# Fitting a minibinder to the helices and loops of a cyclohydrolase

The surface this binder covered on methenyl tetrahydrofolate cyclohydrolase from Bacillota was a patch of helices and loops, with exposed aromatic and aliphatic side chains bordered by lysines and an arginine. The binder was a helical miniprotein of 80 residues. Every structure and binding outcome here was predicted by computer, and none was measured.

Target sequence: MLIDKRVTEFVEELGSNSPAPGGGSAAALAGSLGAALSLMVCNFTEGKLKFSSVQEEIVQIKEKGISLKNRLLEYVDLDTDAFNEVMKAYKLPKETEAEKAHRSEKIQEATIQATLLPLKVAEACVEVLKLSIRVLTIGNPNTACDASVSGVTAYAGFQGAIFNVKINLGSIKDEEFLQDIKARIIELQAVADKTYYLILDKAKEVIG

Starting binder: SLSRAELVRRTIEAAAAGDKDELMDLGADLMFGENPDESEEERAKREAKYAPYFRDYQTLVNLGRAEEVADLLEDLFVNQ

Structure prediction before any mutation:
């Protein structure tokens, strides 16, 4: 498991000529770090009388943040698995017409999954961005920098994931699927950009 | 079976024609095709060697970067 490695080993392998981890794994990791930073803010806000008016919302953010963090960590290794499945599909036999048809079907199935995975990463990163602006707004001001970094890392993960979706679209033959994904990308980009610039504006207010 | 030089030439022709399916098939053959004289250990090492290039190759094909596809294949299989 990539997520069981030391951070130094992960980063060293990412910077190598190894087939994994790659940019998709890096995007998922960035999203998970963003979620963890929002959780940190929640942990420094929860249970303090000074912040009694926001405790219910902080608990809800914490629960959602834990789920997002864990899912994004799973996506780090699933990115590698999706690429391995694409390679496996291309290695299938193609000597008979039946083999060619089966291989073509498996290539498209694997490519679709390799596209859907970074889309799920992007969607999860948008949800982290929504948590980031909330904890920056209502969280313990001693952690304002960590809340702001939560937004920065989540946006980096978002945009990285979107690039991976777009690259994979060139391999997809299903035109209806392509149009659906392109429409979803436009939706996600609009929400991500708006939320990210709210985070930057708020961070400028609080930090400078 | 085609010689390595013939496979590279066919791949360059497919790139010029914009045939993405043929490009991916030929690239997979060049990088991962069975060599009957290879041990299982030797095949695993070869597949590990070319796996990072296959991801790059797929990206170039998807972007329609025909000259860069040809350059990559020449560097891997003709000029080396």
């Amino acid at each position: 498991m990539l997520i069981d490695k030391r951070v130094t080993e992960f980063v060293e392998e990412l910077g190598s000529n190894s087939p994994a981890p790659g940019g998709g794994s890096a995007a998922a990791l960035a999203g998970s770090l963003g979620a963890a930073l929002s959780l940190m803010v929640c942990n420094f806000t929860e249970g303090k009388l000074k912040f009694s008016s926001v405790q219910e919302e902080i608990v809800q953010i914490k629960e959602k943040g834990i789920s997002l963090k864990n899912r994004l960590l799973e996506y780090v290794d699933l990115d590698t698995d999706a690429f391995n499945e694409v390679m496996k599909a291309y290695k299938l036999p193609k000597e008979t017409e039946a083999e060619k048809a089966h291989r073509s079907e498996k290539i498209q199935e694997a490519t679709i999954q390799a596209t859907l995975l970074p889309l799920k990463v992007a969607e999860a990163c948008v949800e982290v961005l929504k948590l980031s602006i909330r904890v920056l707004t209502i969280g313990n001001p001693n952690t304002a920098c960590d809340a702001s970094v939560s937004g920065v890392t989540a946006y980096a993960g978002f945009q990285g994931a979107i690039f991976n979706v777009k690259i994979n679209l060139g391999s997809i033959k299903d035109e209806e699927f392509l149009q659906d994904i392109k429409a979803r990308i436009i939706e996600l980009q609009a929400v991500a950009d708006k939320t990210y610039y709210l985070i930057l504006d708020k961070a400028k207010e609080v930090i400078g | 079976s085609l010689s390595r030089a013939e496979l590279v030439r066919r791949t360059i022709e497919a790139a010029a024609a914009g045939d993405k399916d043929e490009l991916m098939d030929l690239g997979a053959d060049l990088m991962f095709g069975e060599n009957p004289d290879e041990s299982e250990e030797e095949r695993a090492k070869r597949e590990a060697k070319y796996a990072p290039y296959f991801r790059d190759y797929q990206t170039l094909v998807n972007l329609g970067r025909a000259e860069e596809v040809a350059d990559l294949l020449e560097d891997l299989f003709v000029n080396q």

In the starting model, the binder's helix 2 paired Asp21, Asp25 and Asp29 with the target's Lys173, Arg103 and Lys94, and laid Met24 and Ala28 against target Tyr90. Helix 3 ran across the target's Pro19, Phe83, Met87 and Ile167. Each mutant was built from, and compared with, the best design so far, called the parent.

## Helix 3 and its neighbours

The binder bearing K49Y+D56F+Q58D+R65A was predicted to perform like the parent, which was kept. Binder Phe56 reached target Pro19, and binder Asp58 met the target's Phe83 and hydrogen bonded to its Ser171. Positions 49 and 65 had no lasting contact before or after. Extra contacts did not automatically make a better design.

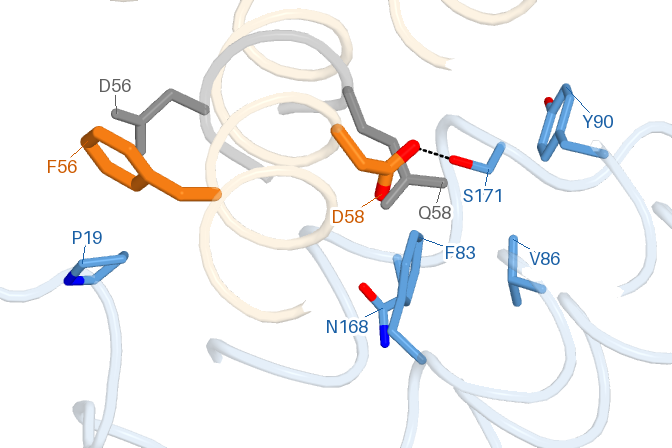
Q58D and D56F near target Pro19, Phe83 and Ser171, with old side chains in gray, new ones in orange and target residues in blue. In every panel, a dashed line is a polar contact in that particular model; the text goes by what most predictions agree on, which may be fewer bonds.

Following D25P+P52V+R55V+L63V, the modelled complex was far less stable. The binder could not be placed reliably, so only the old contacts offered clues. Its Asp25 and Arg55 had formed salt bridges with target Arg103 and Asp79, and a proline may also have distorted helix 2.

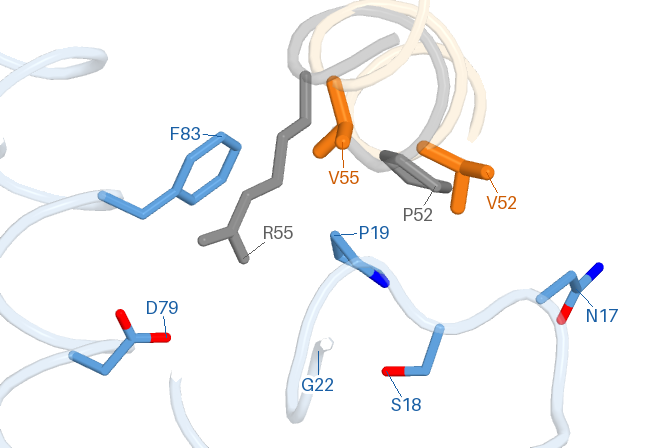
P52V and R55V beside the target's Pro19, Asp79 and Phe83.

With R4E+E47D+Q58P+E74Y included, the binder was expected to fall far behind the parent. No dependable binding arrangement emerged. Positions 4 and 74 had lacked steady contacts, and Asp47 kept the charge that had paired with target Lys91. Binder Pro58 was the likeliest cause, since proline cannot donate the backbone hydrogen bond a helix needs.

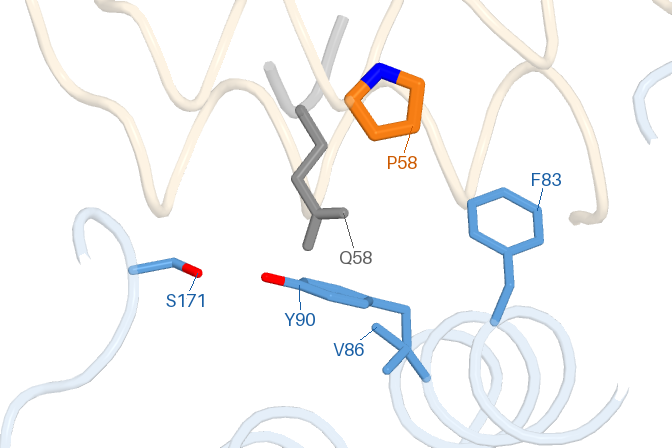
Q58P with target Phe83, Val86, Tyr90 and Ser171.

The binder bearing M24R+D29E+T59I+N62Y greatly underperformed the parent in the prediction, and its position on the target was uncertain. All four original residues had made contacts, including Met24 with target Tyr90 and Asn62 with the backbone of target Ile167. The damage could not be assigned to any one replacement.

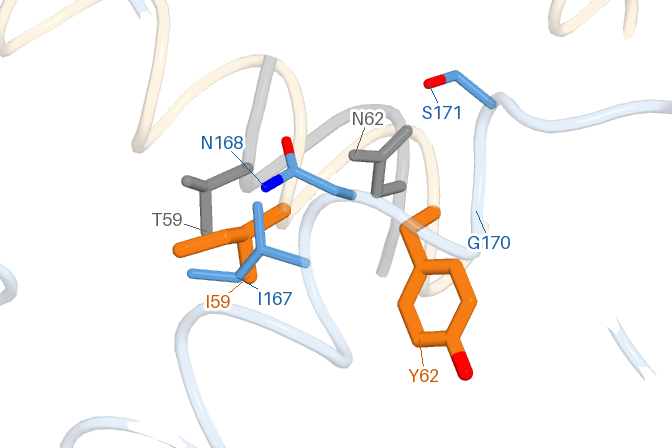
N62Y and T59I near target Ile167, Gly170 and Ser171.

Following L2P+Q58Y+T59F, the predicted complex was about equally stable, and the parent stayed. Where binder Gln58 had only grazed the surface, Tyr58 lay against the target's Phe83 and Val86 and hydrogen bonded to its Asn168 and Ser171. Binder Phe59 kept the contact with target Ile167, and position 2 remained uninvolved. Binder Asn62 lost its bond to target Ser171, perhaps offsetting the gains.

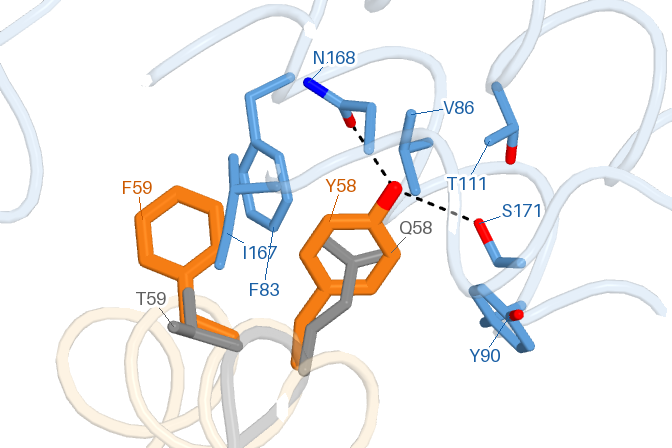
Q58Y and T59F among target Phe83, Val86, Ile167, Asn168 and Ser171.

With K20Y+R55V+T59F+N62W in place, the binder was predicted to trail the parent badly, and it found no convincing fit. T59F had been tolerated in the previous mutant. Likelier causes were the loss of binder Arg55's bridge to target Asp79, or a bulky tryptophan where binder Asn62 had met the target backbone.

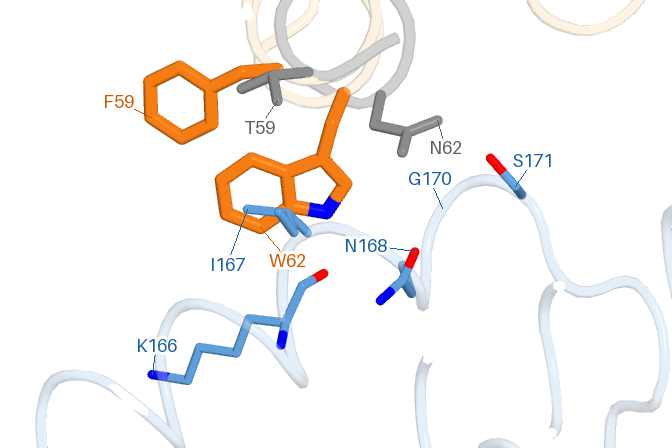
N62W and T59F beside target Ile167, Gly170 and Ser171.

## Around the target's Phe83 and Pro19

The binder bearing A51V+R55H+D56R+Q58F outperformed the parent in the prediction and became the new parent. Its Val51 touched target Phe83, Asn84 and Met87, where alanine had touched Pro19 and Met87. Its Phe58 settled against target Phe83, Thr111, Asn168 and Ser171. Binder His55 gave up the bridge to target Asp79 but stayed on Phe83, while binder Arg56 leaned on target Pro19 and hydrogen bonded to its backbone. Fuller burial of target Phe83 plausibly helped, although the four replacements shared the credit.

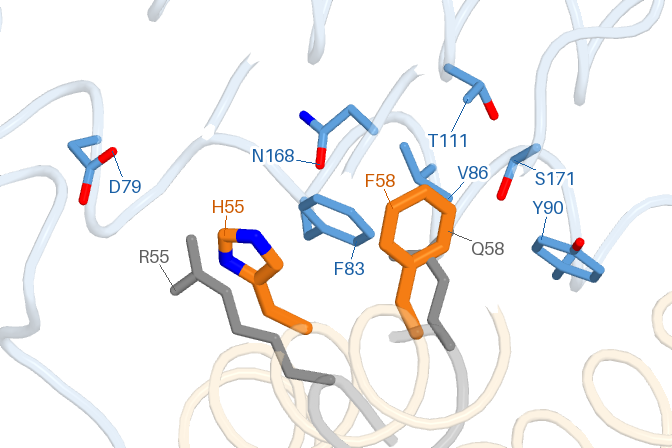
Q58F and R55H with target Asp79, Phe83, Thr111, Asn168 and Ser171.

Following D25E+E47Q+R56E+F58L, the computed complex was much less stable. Binder Glu25 bridged to both Lys94 and Arg103 of the target, but the other replacements shed contacts. Binder Gln47 lost the salt bridge to target Lys91, Glu56 let go of target Pro19, and Leu58 merely brushed target Ser171. Binder Val51 also slipped off target Phe83 and Asn84, suggesting a wider loosening.

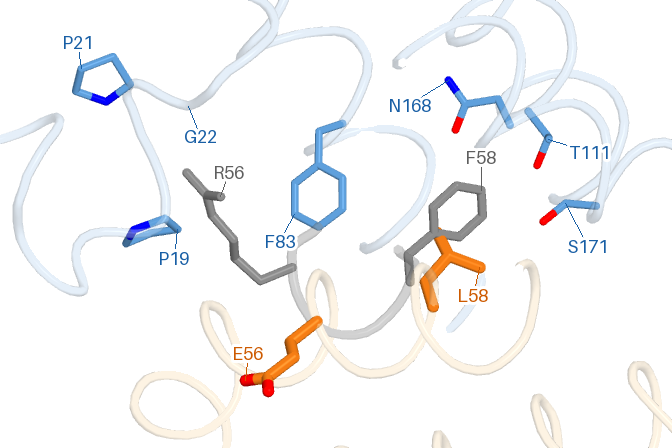
F58L and R56E near target Pro19, Phe83 and Ser171.

As long as it carried D25I+D29A+F58P, the binder was expected to do far worse than the parent. The model gave no trustworthy placement. The acids that had paired with target Arg103 and Lys94 were gone, as was the ring at binder position 58, and proline again interrupted helix 3.

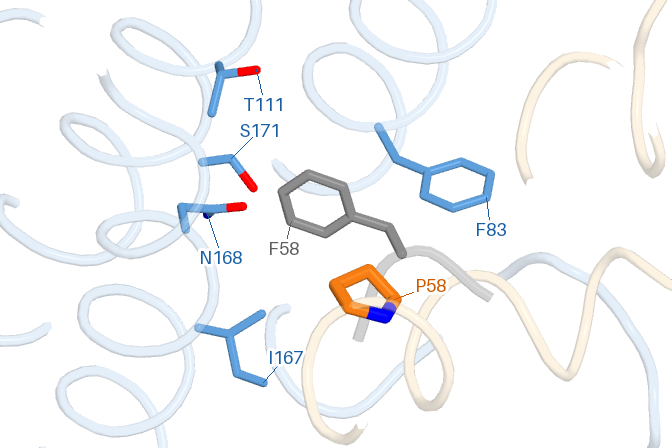
F58P with target Phe83, Thr111, Asn168 and Ser171.

The binder bearing K20H+F58M+L63M was predicted to underperform the parent. Its His20 gained a hydrogen bond to the backbone of target Gly170, and its Met63 stayed on target Ile167. Binder Met58, however, reached only target Phe83 and Val86, and binder Ala28 left target Tyr90. A flexible methionine apparently filled the space less well than the ring had.

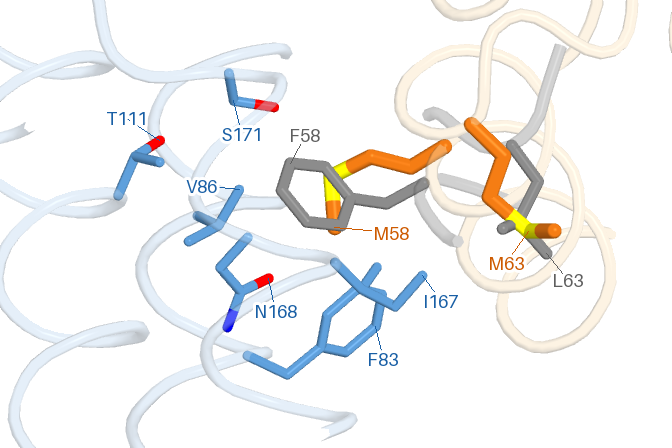
F58M and L63M beside target Phe83, Val86 and Ile167.

Following V51A+H55R+R56F, the modelled complex was far less stable. Binder Arg55 regained its bridge to target Asp79, but Ala51 held only target Met87, and Phe56 touched target Pro19 without the hydrogen bond. Binder Phe58 was still present, so the earlier gain probably depended on one or more of its three companions.

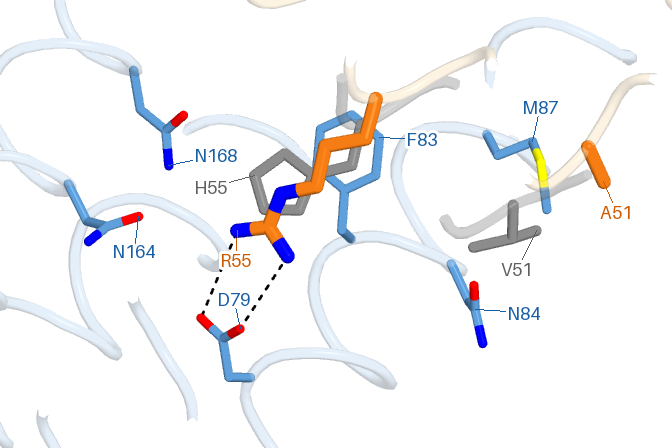
V51A and H55R near target Asp79, Phe83, Asn84 and Met87.

## Along the target's Tyr90 and Lys91

With K20R+M24Q+E47D+N62R included, the binder was predicted to fall well short of the parent, and its placement was unresolved. Glutamine offered target Tyr90 a more polar partner than binder Met24 had been. A long arginine may also have fitted poorly where binder Asn62 had met the backbone of target Ile167.

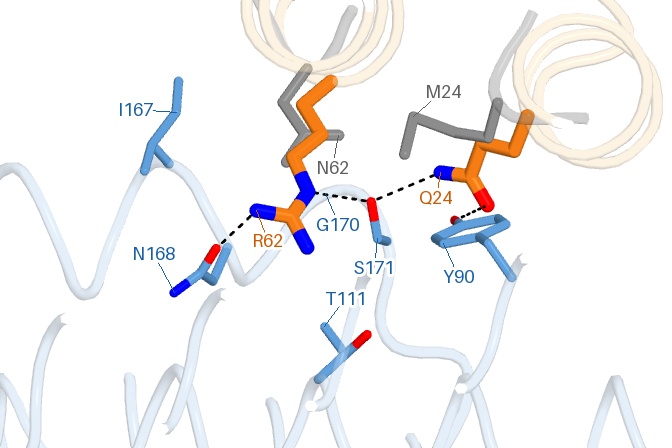
N62R and M24Q with target Tyr90, Ile167 and Gly170.

The binder bearing L23A+R43E+E47D was predicted to outperform the parent and was carried forward. Binder Arg43 had sat near the like charge of target Lys91, and Glu43 turned that encounter into a salt bridge. Binder Asp47 kept its own bridge to this lysine and rested against both it and target Met87. Position 23 made no steady contact either way.

Better charge pairing seemed the simplest explanation, even though binder Arg46 now approached the same lysine. E47D had also appeared in two poor mutants, a reminder that a group's result need not describe each member.

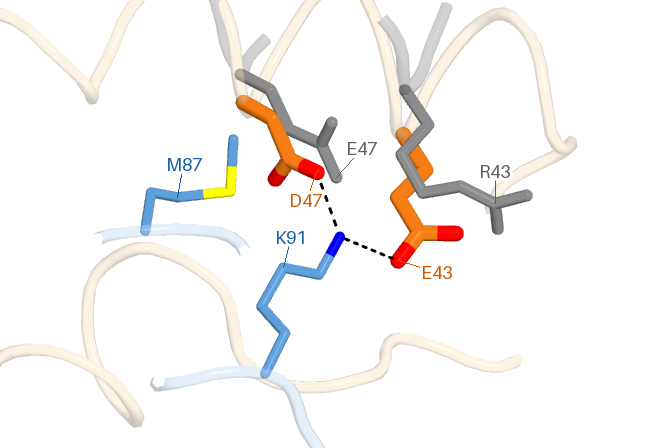
E47D and R43E beside target Met87 and Lys91.

## Across the central face

Following V51A+R56E+F58R+R65A, the predicted complex was much less stable. Binder Ala51 touched target Pro19 instead of Phe83, Asn84 and Met87, and binder Glu56 again found no lasting partner. Binder Arg58 met the target's Val86 and hydrogen bonded to its Asn168 but left its Phe83, while position 65 stayed out of contact. A polar bond seemed a poor exchange for the lost nonpolar packing.

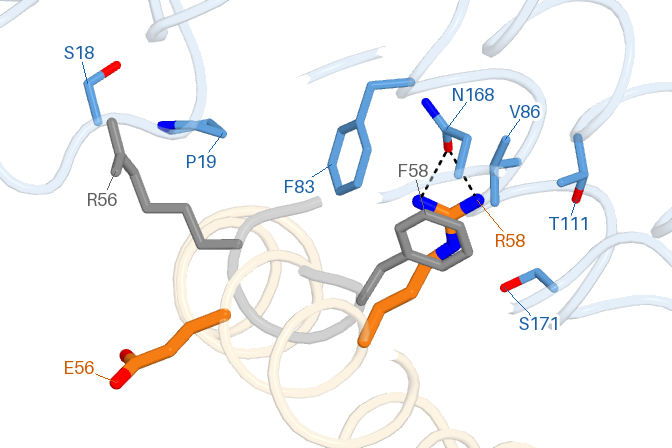
F58R and R56E near target Pro19, Phe83, Val86 and Asn168.

As long as D25E+F54I+R56P was included, the binder was expected to lag far behind the parent. Its Glu25 preserved the bridge to target Arg103, but position 54 shifted from target Tyr90 to Phe83 and Met87, and binder Met24 lost that tyrosine too. Binder Pro56 hardly reached target Pro19, lacked arginine's hydrogen bond and may have strained helix 3.

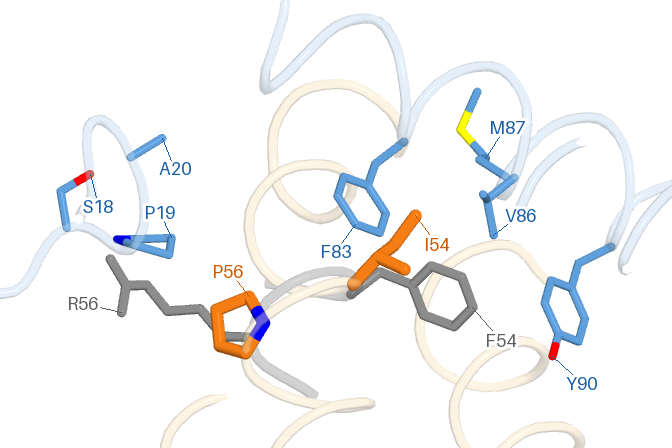
F54I and R56P with target Pro19, Phe83, Met87 and Tyr90.

The binder bearing K20L+F32D+P52I+H55Y greatly underperformed the parent in the prediction, with no reliable docking geometry. Its Phe32 had covered target Met87 and Lys91, its Pro52 target Pro19 and Ala20, and its His55 target Phe83. Putting a charge at the first site and more bulk at the other two may have spoiled the fit.

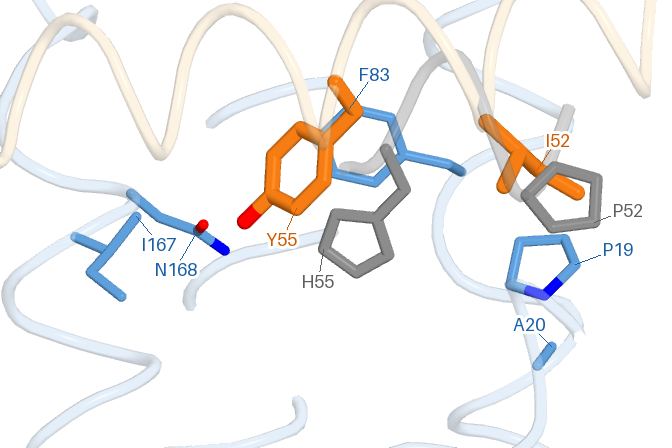
H55Y and P52I, laid onto the parent's pose, near target Pro19, Ala20 and Phe83.

Following M24N+E43D+V51Q+R56W, the computed complex was far less stable. Binder Asn24 and Asp43 kept their respective contacts with target Tyr90 and Lys91. Binder Gln51 hydrogen bonded to target Asn84 but lost Phe83, and binder Trp56 lay on target Pro19 without bonding to its backbone. As with phenylalanine earlier, an aromatic ring at position 56 did not appear to substitute for arginine.

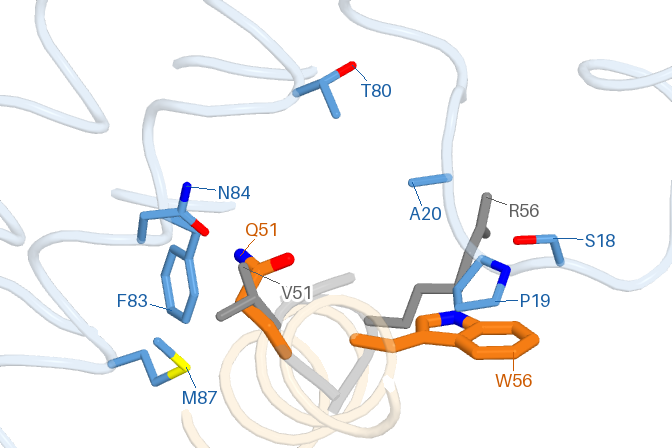
V51Q and R56W beside target Pro19, Phe83, Asn84 and Met87.

With F32S+D47E+F58L+N62Y included, the binder was predicted to fare far worse than the parent. Its Ser32 retained only target Met87, Glu47 only the bridge to target Lys91, and Leu58 only target Phe83. Binder Tyr62 touched target Gly170 and Ser171 but lost the backbone bond to Ile167. New contacts from binder Phe54 and His55 apparently could not make up for these losses.

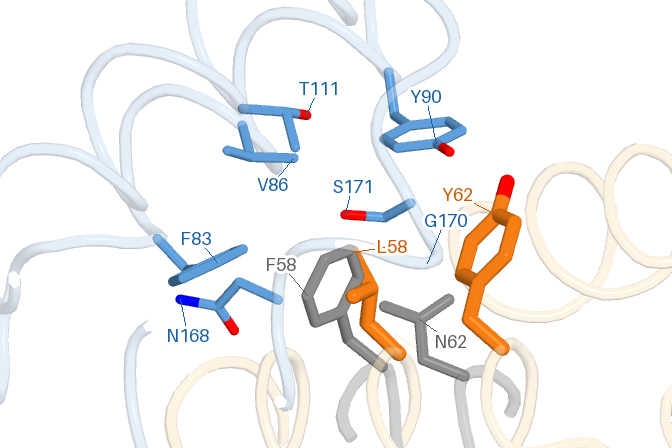
F58L and N62Y among target Phe83, Thr111, Gly170 and Ser171.

## The whole interface

The best design overall was the L23A+R43E+E47D mutant, which also inherited A51V+R55H+D56R+Q58F. It was predicted to be far better than the starting binder, and its interface was modelled with confidence.

Final binder: SLSRAELVRRTIEAAAAGDKDEAMDLGADLMFGENPDESEEEEAKRDAKYVPYFHRYFTLVNLGRAEEVADLLEDLFVNQ

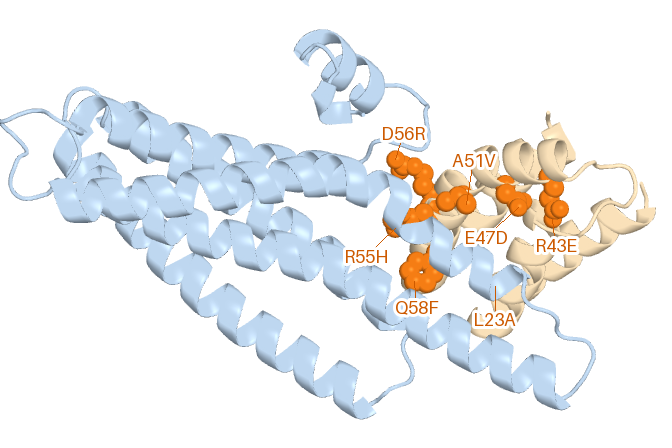
The final complex, with the target in pale blue, the binder in pale orange and the side chains that differ from the start as orange spheres.

On helix 3, the predictions favored close packing around target Phe83 and Met87, supplied by valine at binder position 51, histidine at 55 and phenylalanine at 58. They also favored polar side chains able to bond to the target's backbone: arginine at 56 for target Pro19, and a compact asparagine at 62 for target Ile167. Binder Pro52 and Tyr53 added cover on target Pro19.

Elsewhere, the favored pattern was acid opposite base, with binder positions 43 and 47 facing target Lys91, and 21, 25 and 29 facing target Lys173, Arg103 and Lys94. Nonpolar side chains at binder positions 24, 28 and 54 covered target Tyr90, and a ring at 32 covered target Met87 and Lys91.

Because replacements always came in groups, these preferences remained inferences. Within that limit, the predictions argued against new prolines in helices 2 and 3, bulky residues at 62, trading away Val51 or Arg56, and putting leucine, methionine or arginine in place of Phe58. They favored keeping the binder's central packing and backbone bonds intact while matching the target's positive charges around them.